Researcher: The target is a bacterial DUF302 domain-containing protein: MLFKLSTDKTVSAAAAALQVAVQANHFGVMQVHNLKETMTKKGVEFIPECLIFEVCQPQQAKKVLEQDMSISTALPCRISIYEEEGKTVLATLKPTTLLAMFNVPQLEVVARDVENTIVKIMKEAASN

The starting minibinder is: SSSSADLSPEELQEIIRQNRKLYEEVLEDLEREGKDDGKNRKLKKYFRKYIESNIEYERRLFG

Structure prediction before any mutation:
């Protein structure tokens, strides 16, 4: 269900590496949410750094949504980078797990290709 | 792999803009297809939403 990696990089350094890796693999980062900043603005204490990256390949997204628009509830793919026990963790829900919930077997190859690319991106971001 | 490179503010801003262009290209393709049906309209709305989100992201970072 989840794919997770740990790294000795800071959250900030892992985030910068993730931007580069996404671009190098022809995906795009559309938005990054900073949960600590968001919670602070709302007056809620939230101590750990946590960034949520929305990543997508728009032409693949178009193909998926043309097949079943309800899949928009699971897009774009999200990669979280957060502090946990003195380390930085990168985590994602596997695209193959998410898309299996929609019972659209013609998208199995697309889901696996997206997952393989996301895993590659995360490994590159976590590597020194 | 370039995974160890730091990003300058200028490089990050350019990446954000290039990512927006990818969504704009999809929106242009949908406009060019020209079908007046509910599916095309929903797809255009979806991609406009993420273009707007990307603009807001750039503004939040760079002003």
């Amino acid at each position: 269900m989840l794919f997770k990696l740990s790294t000795d990089k800071t959250v900030s350094a892992a985030a910068a590496a993730l931007q580069v890796a996404v671009q190098a693999n022809h995906f795009g980062v559309m938005q990054v949410h900073n949960l600590k900043e968001t919670m602070t603005k709302k007056g809620v204490e939230f101590i750990p750094e946590c960034l949520i990256f929305e990543v997508c390949q728009p032409q693949q997204a178009k193909k998926v949504l043309e097949q079943d628009m309800s899949i928009s509830t699971a897009l774009p793919c999200r990669i979280s980078i957060y502090e946990e026990e003195g380390k930085t963790v990168l985590a994602t829900l596997k695209p193959t797990t998410l898309l299996a919930m929609f019972n659209v077997p013609q998208l199995e190859v697309v889901a696996r290709d997206v997952e393989n690319t996301i895993v590659k991106i995360m490994k590159e971001a976590a590597s020194n | 792999s370039s995974s160890s490179a730091d990003l300058s503010p200028e490089e990050l801003q350019e990446i954000i803009r290039q990512n927006r262009k990818l969504y704009e290209e999809v929106l242009e393709d949908l406009e060019r297809e020209g079908k007046d049906d509910g599916k095309n309209r929903k797809l255009k709305k979806y991609f406009r939403k993420y273009i707007e989100s990307n603009i807001e992201y750039e503004r939040r970072l760079f002003g």

Modeller: All structures and binding outcomes here are computed predictions, not measurements.

Researcher: The first round is V26F, in the binder's first helix. How does it bind compared with the starting design?

Modeller: It is predicted to bind far more weakly. V26 rests against target P58, Q59 and K62, whereas the variant cannot be placed reliably on the target. A phenyl ring is probably too large for a space that suits valine. The starting design remains the parent sequence.

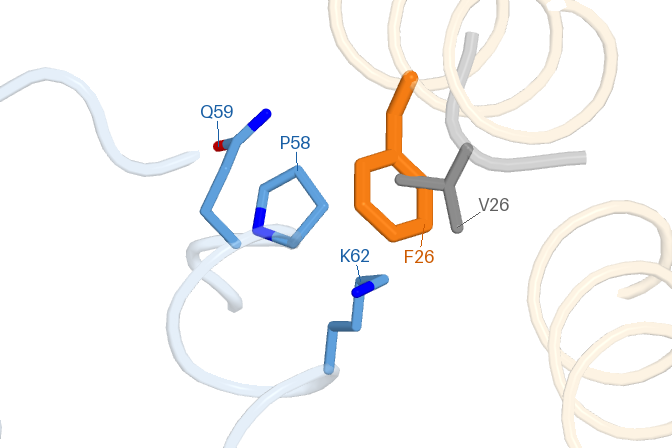
V26F beside target P58, Q59 and K62, with the old side chain gray, the new one orange and target residues blue. Dashes in these pictures mark polar contacts in a single prediction; the text counts only contacts that most of the models share.

Researcher: Judge D29E, further along that helix: does binding drop?

Modeller: No, predicted binding holds steady. D29 hydrogen-bonds to target Q59, while the longer glutamate forms a salt bridge with target K62 instead. That looks like an even trade, and the mutation is not kept.

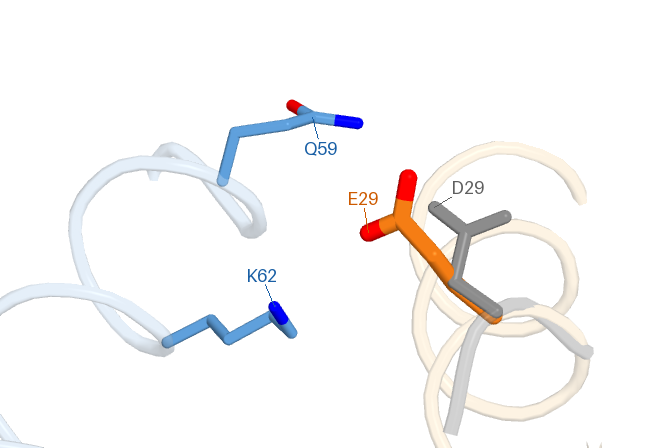
D29E with target Q59 and K62.

Researcher: Would L7I, in the binder's opening loop, hurt its grip?

Modeller: Yes, it is expected to weaken binding. L7 lies against target Q19 and V20, and with isoleucine no dependable complex emerges. Both side chains are hydrophobic and equal in size, so branching nearer the backbone may be the difficulty. L7 stays.

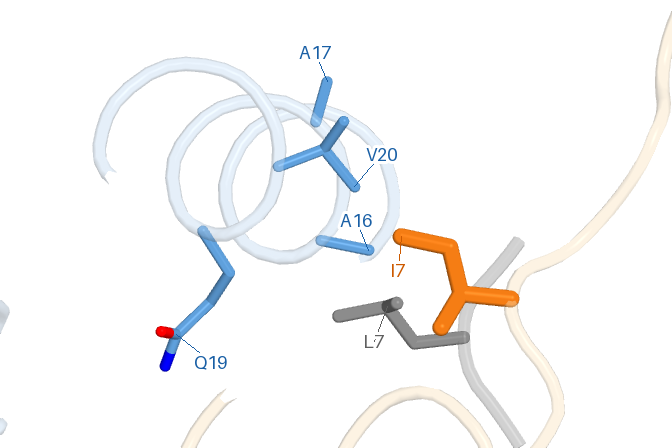
L7I near target A16, A17, Q19 and V20.

Researcher: How does predicted affinity change with E33D/Y57F, one mutation in each binder helix?

Modeller: Predicted affinity falls sharply. E33 forms a salt bridge with target K62, though it sits near the like-charged target E66. Y57 hydrogen-bonds to target Q19 and leans on Q31 and V32. The variant's placement is uncertain. A shorter acid might miss the lysine, and phenylalanine lacks the hydroxyl, but this round cannot apportion blame. Neither is kept.

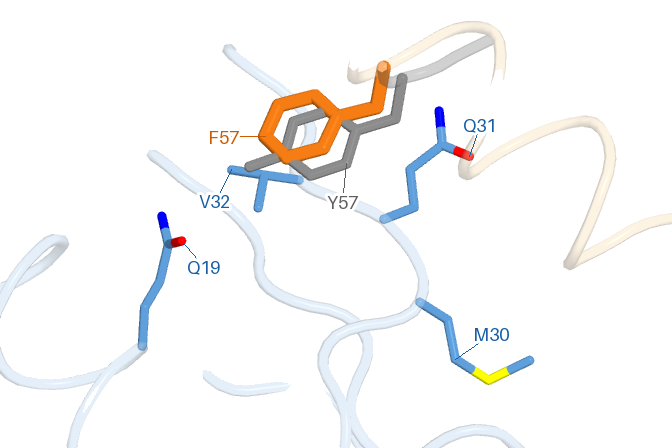
Y57F, from the paired mutations, with target Q19, M30, Q31 and V32.

Researcher: Describe how Y46W, in the binder's second helix, binds compared with the parent sequence.

Modeller: It is predicted to bind more tightly. Y46 touches target L65, M69 and S72. Tryptophan keeps L65 and M69 but exchanges the polar S72 for A61 and L75, so its larger ring plausibly covers this hydrophobic patch better. The gain comes despite binder N19 and L22 losing their packing against target V29 and P58, respectively, and binder D29 losing its hydrogen bond to target Q59. Y46W joins the parent sequence.

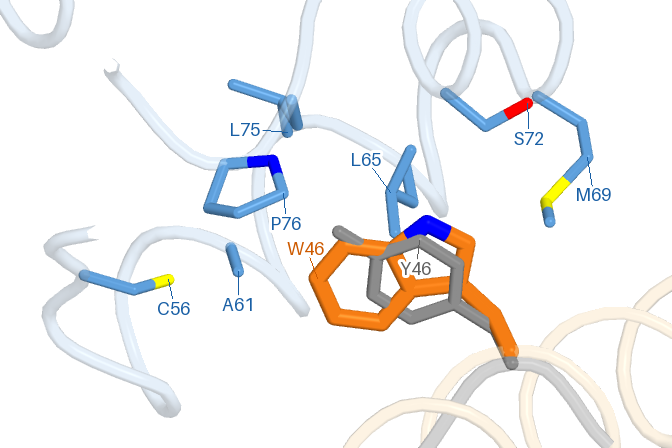
Y46W among target C56, A61, L65, M69, S72, L75 and P76.

Researcher: Judge Y50R, a helical turn further on: does binding drop?

Modeller: No, predicted binding climbs. Arginine rests against target P76 as tyrosine does, presumably using its aliphatic stretch. Elsewhere, binder L43 gains contact with target M69, and binder V26 loses contact with target Q59. These shifts do not clearly explain the improvement. Y50R is carried forward with Y46W.

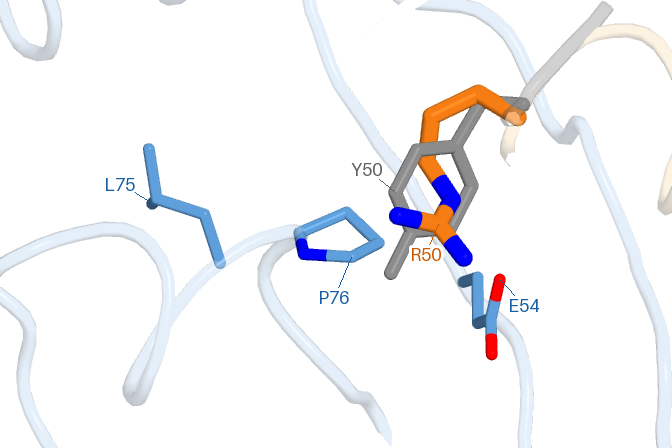
Y50R near target E54, L75 and P76.

Researcher: Would R60Q, near the end of the binder's second helix, hurt its grip?

Modeller: Yes, the prediction is weaker binding. R60 hydrogen-bonds to target Q31 and the backbone of V32, while glutamine only grazes them. Glutamine can donate hydrogen bonds too, but seems too short to reach this strand. R60 stays.

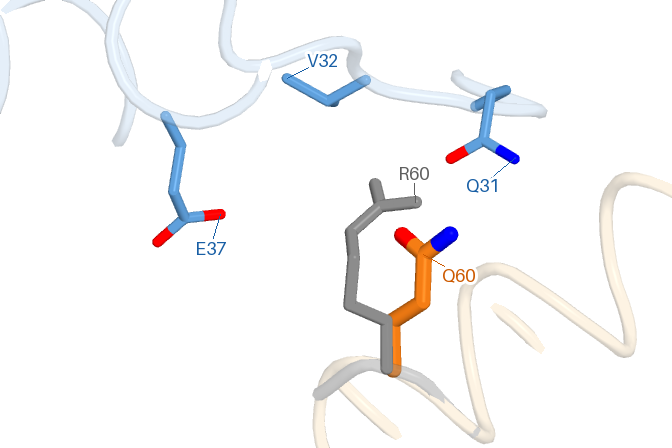
R60Q near target Q31, V32 and E37.

Researcher: What happens to predicted affinity with Y57F alone?

Modeller: Predicted affinity falls. Either ring lies against target M30, Q31 and V32, but phenylalanine gives up the hydrogen bond to target Q19. With the packing preserved, this points to a useful role for the hydroxyl. The parent sequence retains Y57.

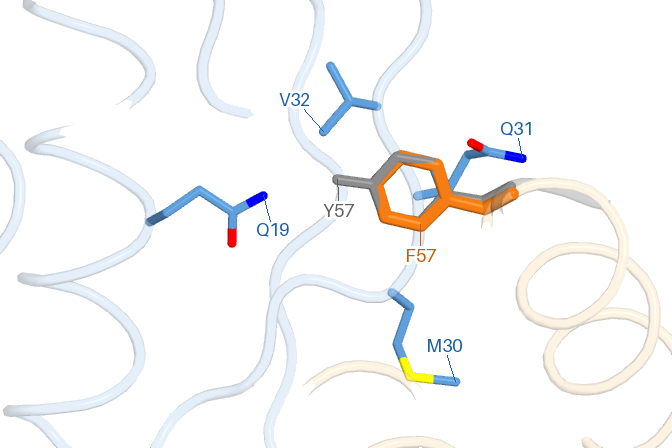
Y57F beside target Q19, M30, Q31 and V32.

Researcher: How does S53Q, also in the binder's second helix, compare with the parent sequence?

Modeller: It is predicted to bind far more weakly. S53 hydrogen-bonds to target Q31 through its backbone and side chain. Glutamine loses those bonds and merely brushes target M30, Q31 and E54. Binder R50 also leaves target P76, and binder N54 loses its hydrogen bond to the target M30 backbone, although binder V26 regains target Q59. A small side chain probably lets the helix sit close to the strand. S53 stays.

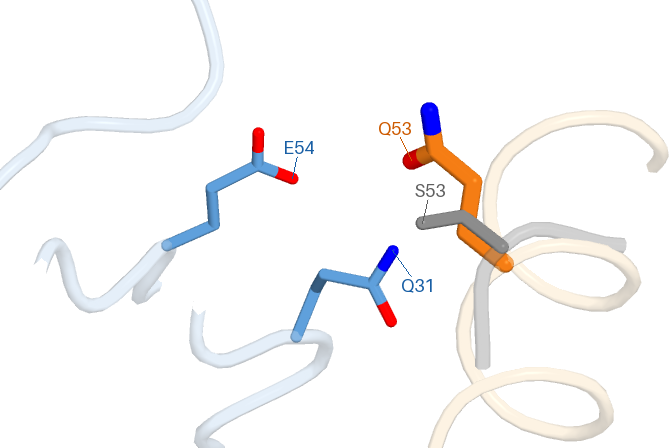
S53Q with target Q31 and E54.

Researcher: Judge I15Y, in the binder's first helix: does binding drop?

Modeller: No, it holds steady in the prediction. Both side chains lean on target Q23, so the ring finds no new partner, while binder Y23 loses contact with target C56. The position appears to tolerate extra bulk, but the parent sequence is unchanged.

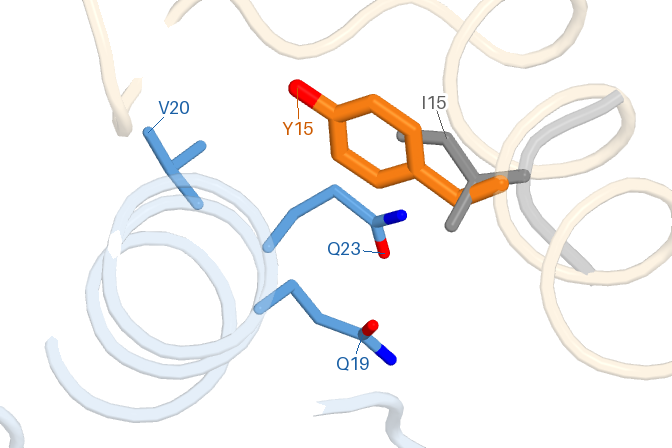
I15Y near target Q19, V20 and Q23.

Researcher: Would D29E hurt the grip now that the parent sequence carries Y46W/Y50R?

Modeller: No, binding is expected to hold steady. Here D29 hardly reaches target Q59, whereas glutamate hydrogen-bonds to it and forms a salt bridge with target K62. The cost of shedding water and ordering a longer side chain may offset those contacts. The mutation is not adopted in this round.

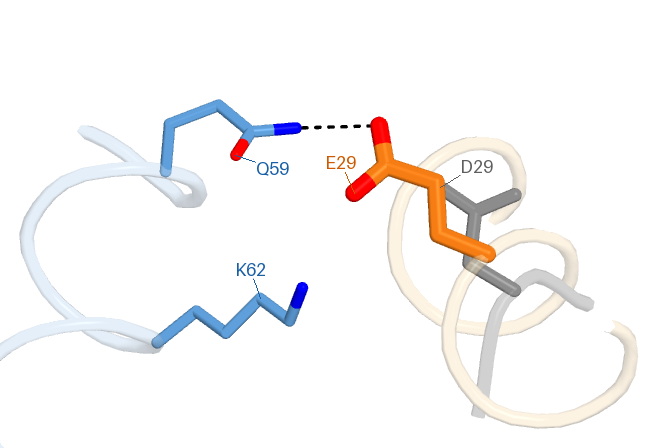
D29E beside target Q59 and K62.

Researcher: Describe the change in predicted affinity from L7M/L43F, in the binder's opening loop and second helix.

Modeller: Predicted affinity falls steeply. In this parent sequence L7 touches target V20, and methionine adds Q19. L43 touches target L65 and M69, and phenylalanine adds E66. Meanwhile binder V26 loses target K62, and binder E33 is no longer near target E66. The ring might wedge the helices apart, but neither mutation is isolated and the contacts leave the cause unclear. Both are discarded.

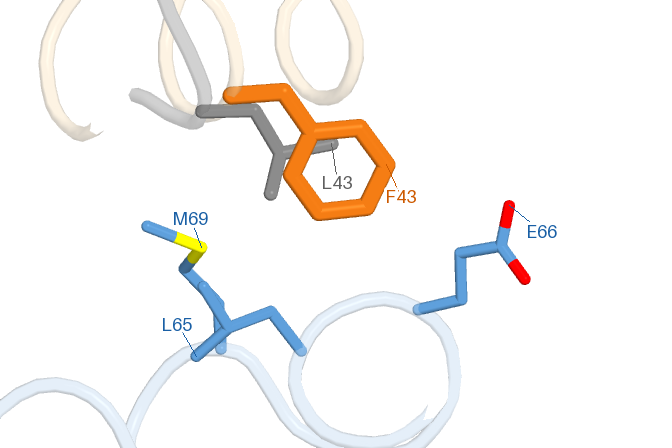
L43F with target L65, E66 and M69.

Researcher: How does S2N, at the binder's N-terminal tip, bind relative to the parent sequence?

Modeller: Its modelled binding is about the same. Neither serine nor asparagine makes lasting contact with the target, which fits a loop position outside the interface. S2 stays.

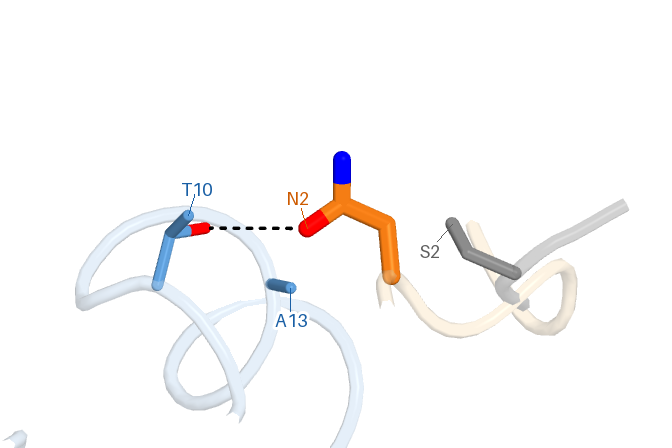
S2N with target T10 and A13.

Researcher: Judge K39Y, early in the binder's second helix: does binding drop?

Modeller: No, computed binding holds steady. K39 hydrogen-bonds to the backbone of target E66. Tyrosine bonds to the backbones of target L65, E66 and M69 and lies against E66 and M69. Binder F47 gains target A61, but binder W46 loses target M69, so gains and losses may cancel. K39 is retained.

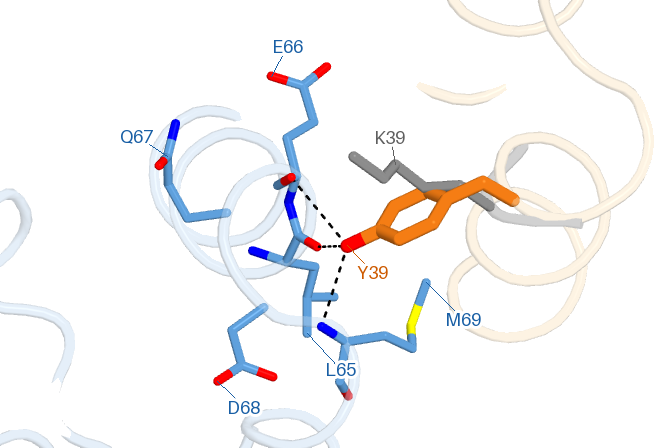
K39Y near target L65, E66, Q67, D68 and M69.

Researcher: Would R20Y, in the binder's first helix, hurt its grip?

Modeller: Yes, it is predicted to weaken binding greatly. R20 only skims target M30, yet the tyrosine variant has no convincing bound arrangement. That faint contact does not explain the loss, though a rigid ring might crowd a spot where arginine can bend away. R20 stays.

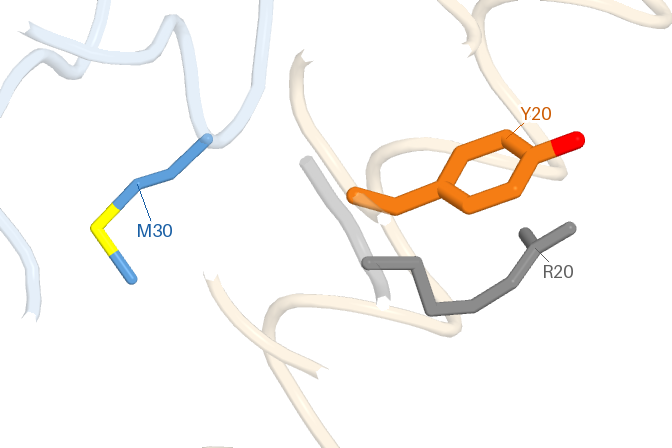
R20Y beside target M30.

Researcher: How does predicted affinity change with I15Y/D29E together?

Modeller: Predicted affinity rises. Y15 keeps isoleucine's contact with target Q23. E29 turns a marginal approach to target Q59 into a hydrogen bond and adds a salt bridge with target K62, while binder R50 loses target P76. Each mutation alone is about neutral in this parent sequence, so the gain belongs to the pair. Perhaps small benefits toward opposite ends of the first helix add up. Both are carried forward.

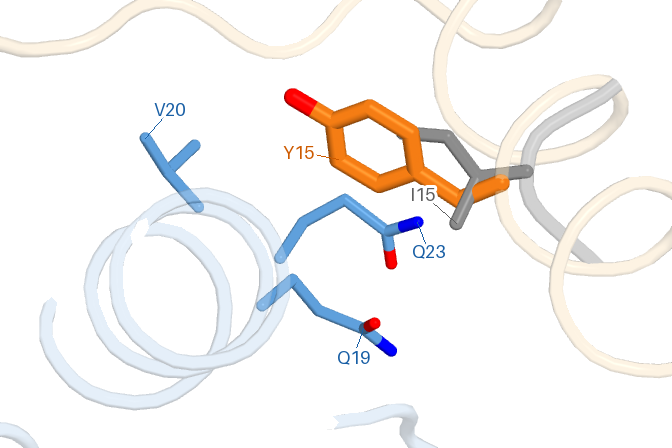
I15Y, from the paired mutations, near target Q19, V20 and Q23.

Researcher: Describe how W46M, in the binder's second helix, binds compared with this parent sequence.

Modeller: It is predicted to bind far more weakly. W46 spans target A61, L65, M69 and L75, and the methionine variant yields no trustworthy complex. Together with the tyrosine comparison, this suggests that the patch favors a broad, rigid ring and that hydrophobicity alone is not enough. W46 stays.

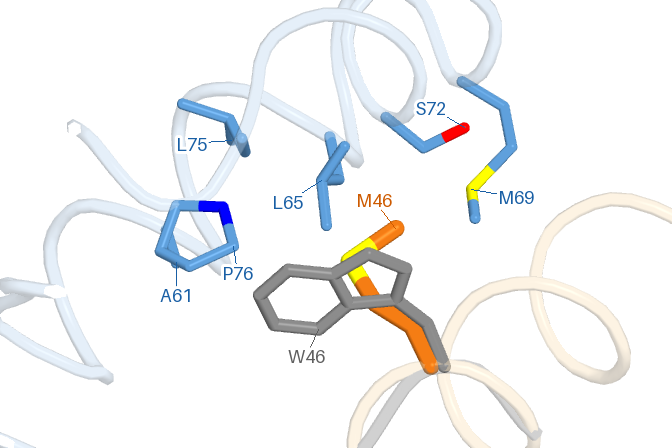
W46M laid onto the parent sequence's pose, with target A61, L65, M69, S72, L75 and P76.

Researcher: Which design is best overall?

Modeller: I15Y/D29E/Y46W/Y50R, which has a confidently modelled interface and is predicted to bind far better than the start: SSSSADLSPEELQEYIRQNRKLYEEVLEELEREGKDDGKNRKLKKWFRKRIESNIEYERRLFG

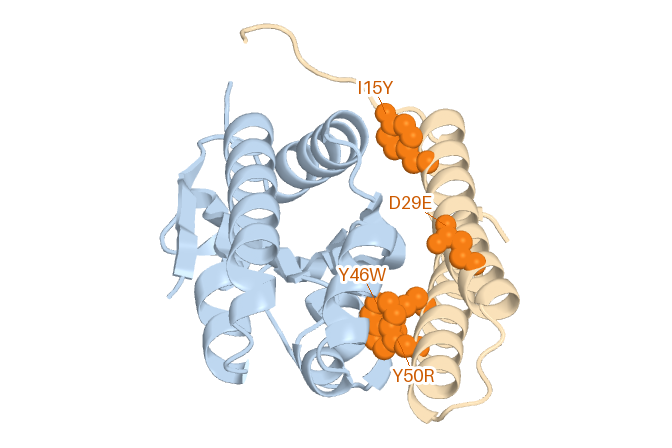
The final complex, with the target pale blue, the binder pale orange and the side chains changed by I15Y/D29E/Y46W/Y50R as orange spheres.

Researcher: What does this target want from a binder?

Modeller: The predictions favor tryptophan at binder position 46, covering target A61, L65, M69 and L75, with binder L43 and F47 packed alongside. Along the target strand from M30 to V32, they favor well-placed hydrogen bonds: a small serine at binder position 53, tyrosine with its hydroxyl reaching target Q19 at 57, and a long arginine at 60. Binder N19, Y23 and N54 also contact this region, though no mutation tests them.

Facing target P58, Q59 and K62, they favor compact valine at binder position 26, with binder E29 and E33 pairing with the lysine. E29 shows a benefit only together with binder Y15. Arginine is preferred to tyrosine at binder positions 20 and 50, for reasons the contacts leave open.

The predictions disfavor extra bulk at binder positions 26 and 53, isoleucine at 7, methionine at 46, the L7M/L43F pair, and losing the hydrogen bonds at 57 or 60. As K39Y shows, added contacts alone need not improve predicted binding.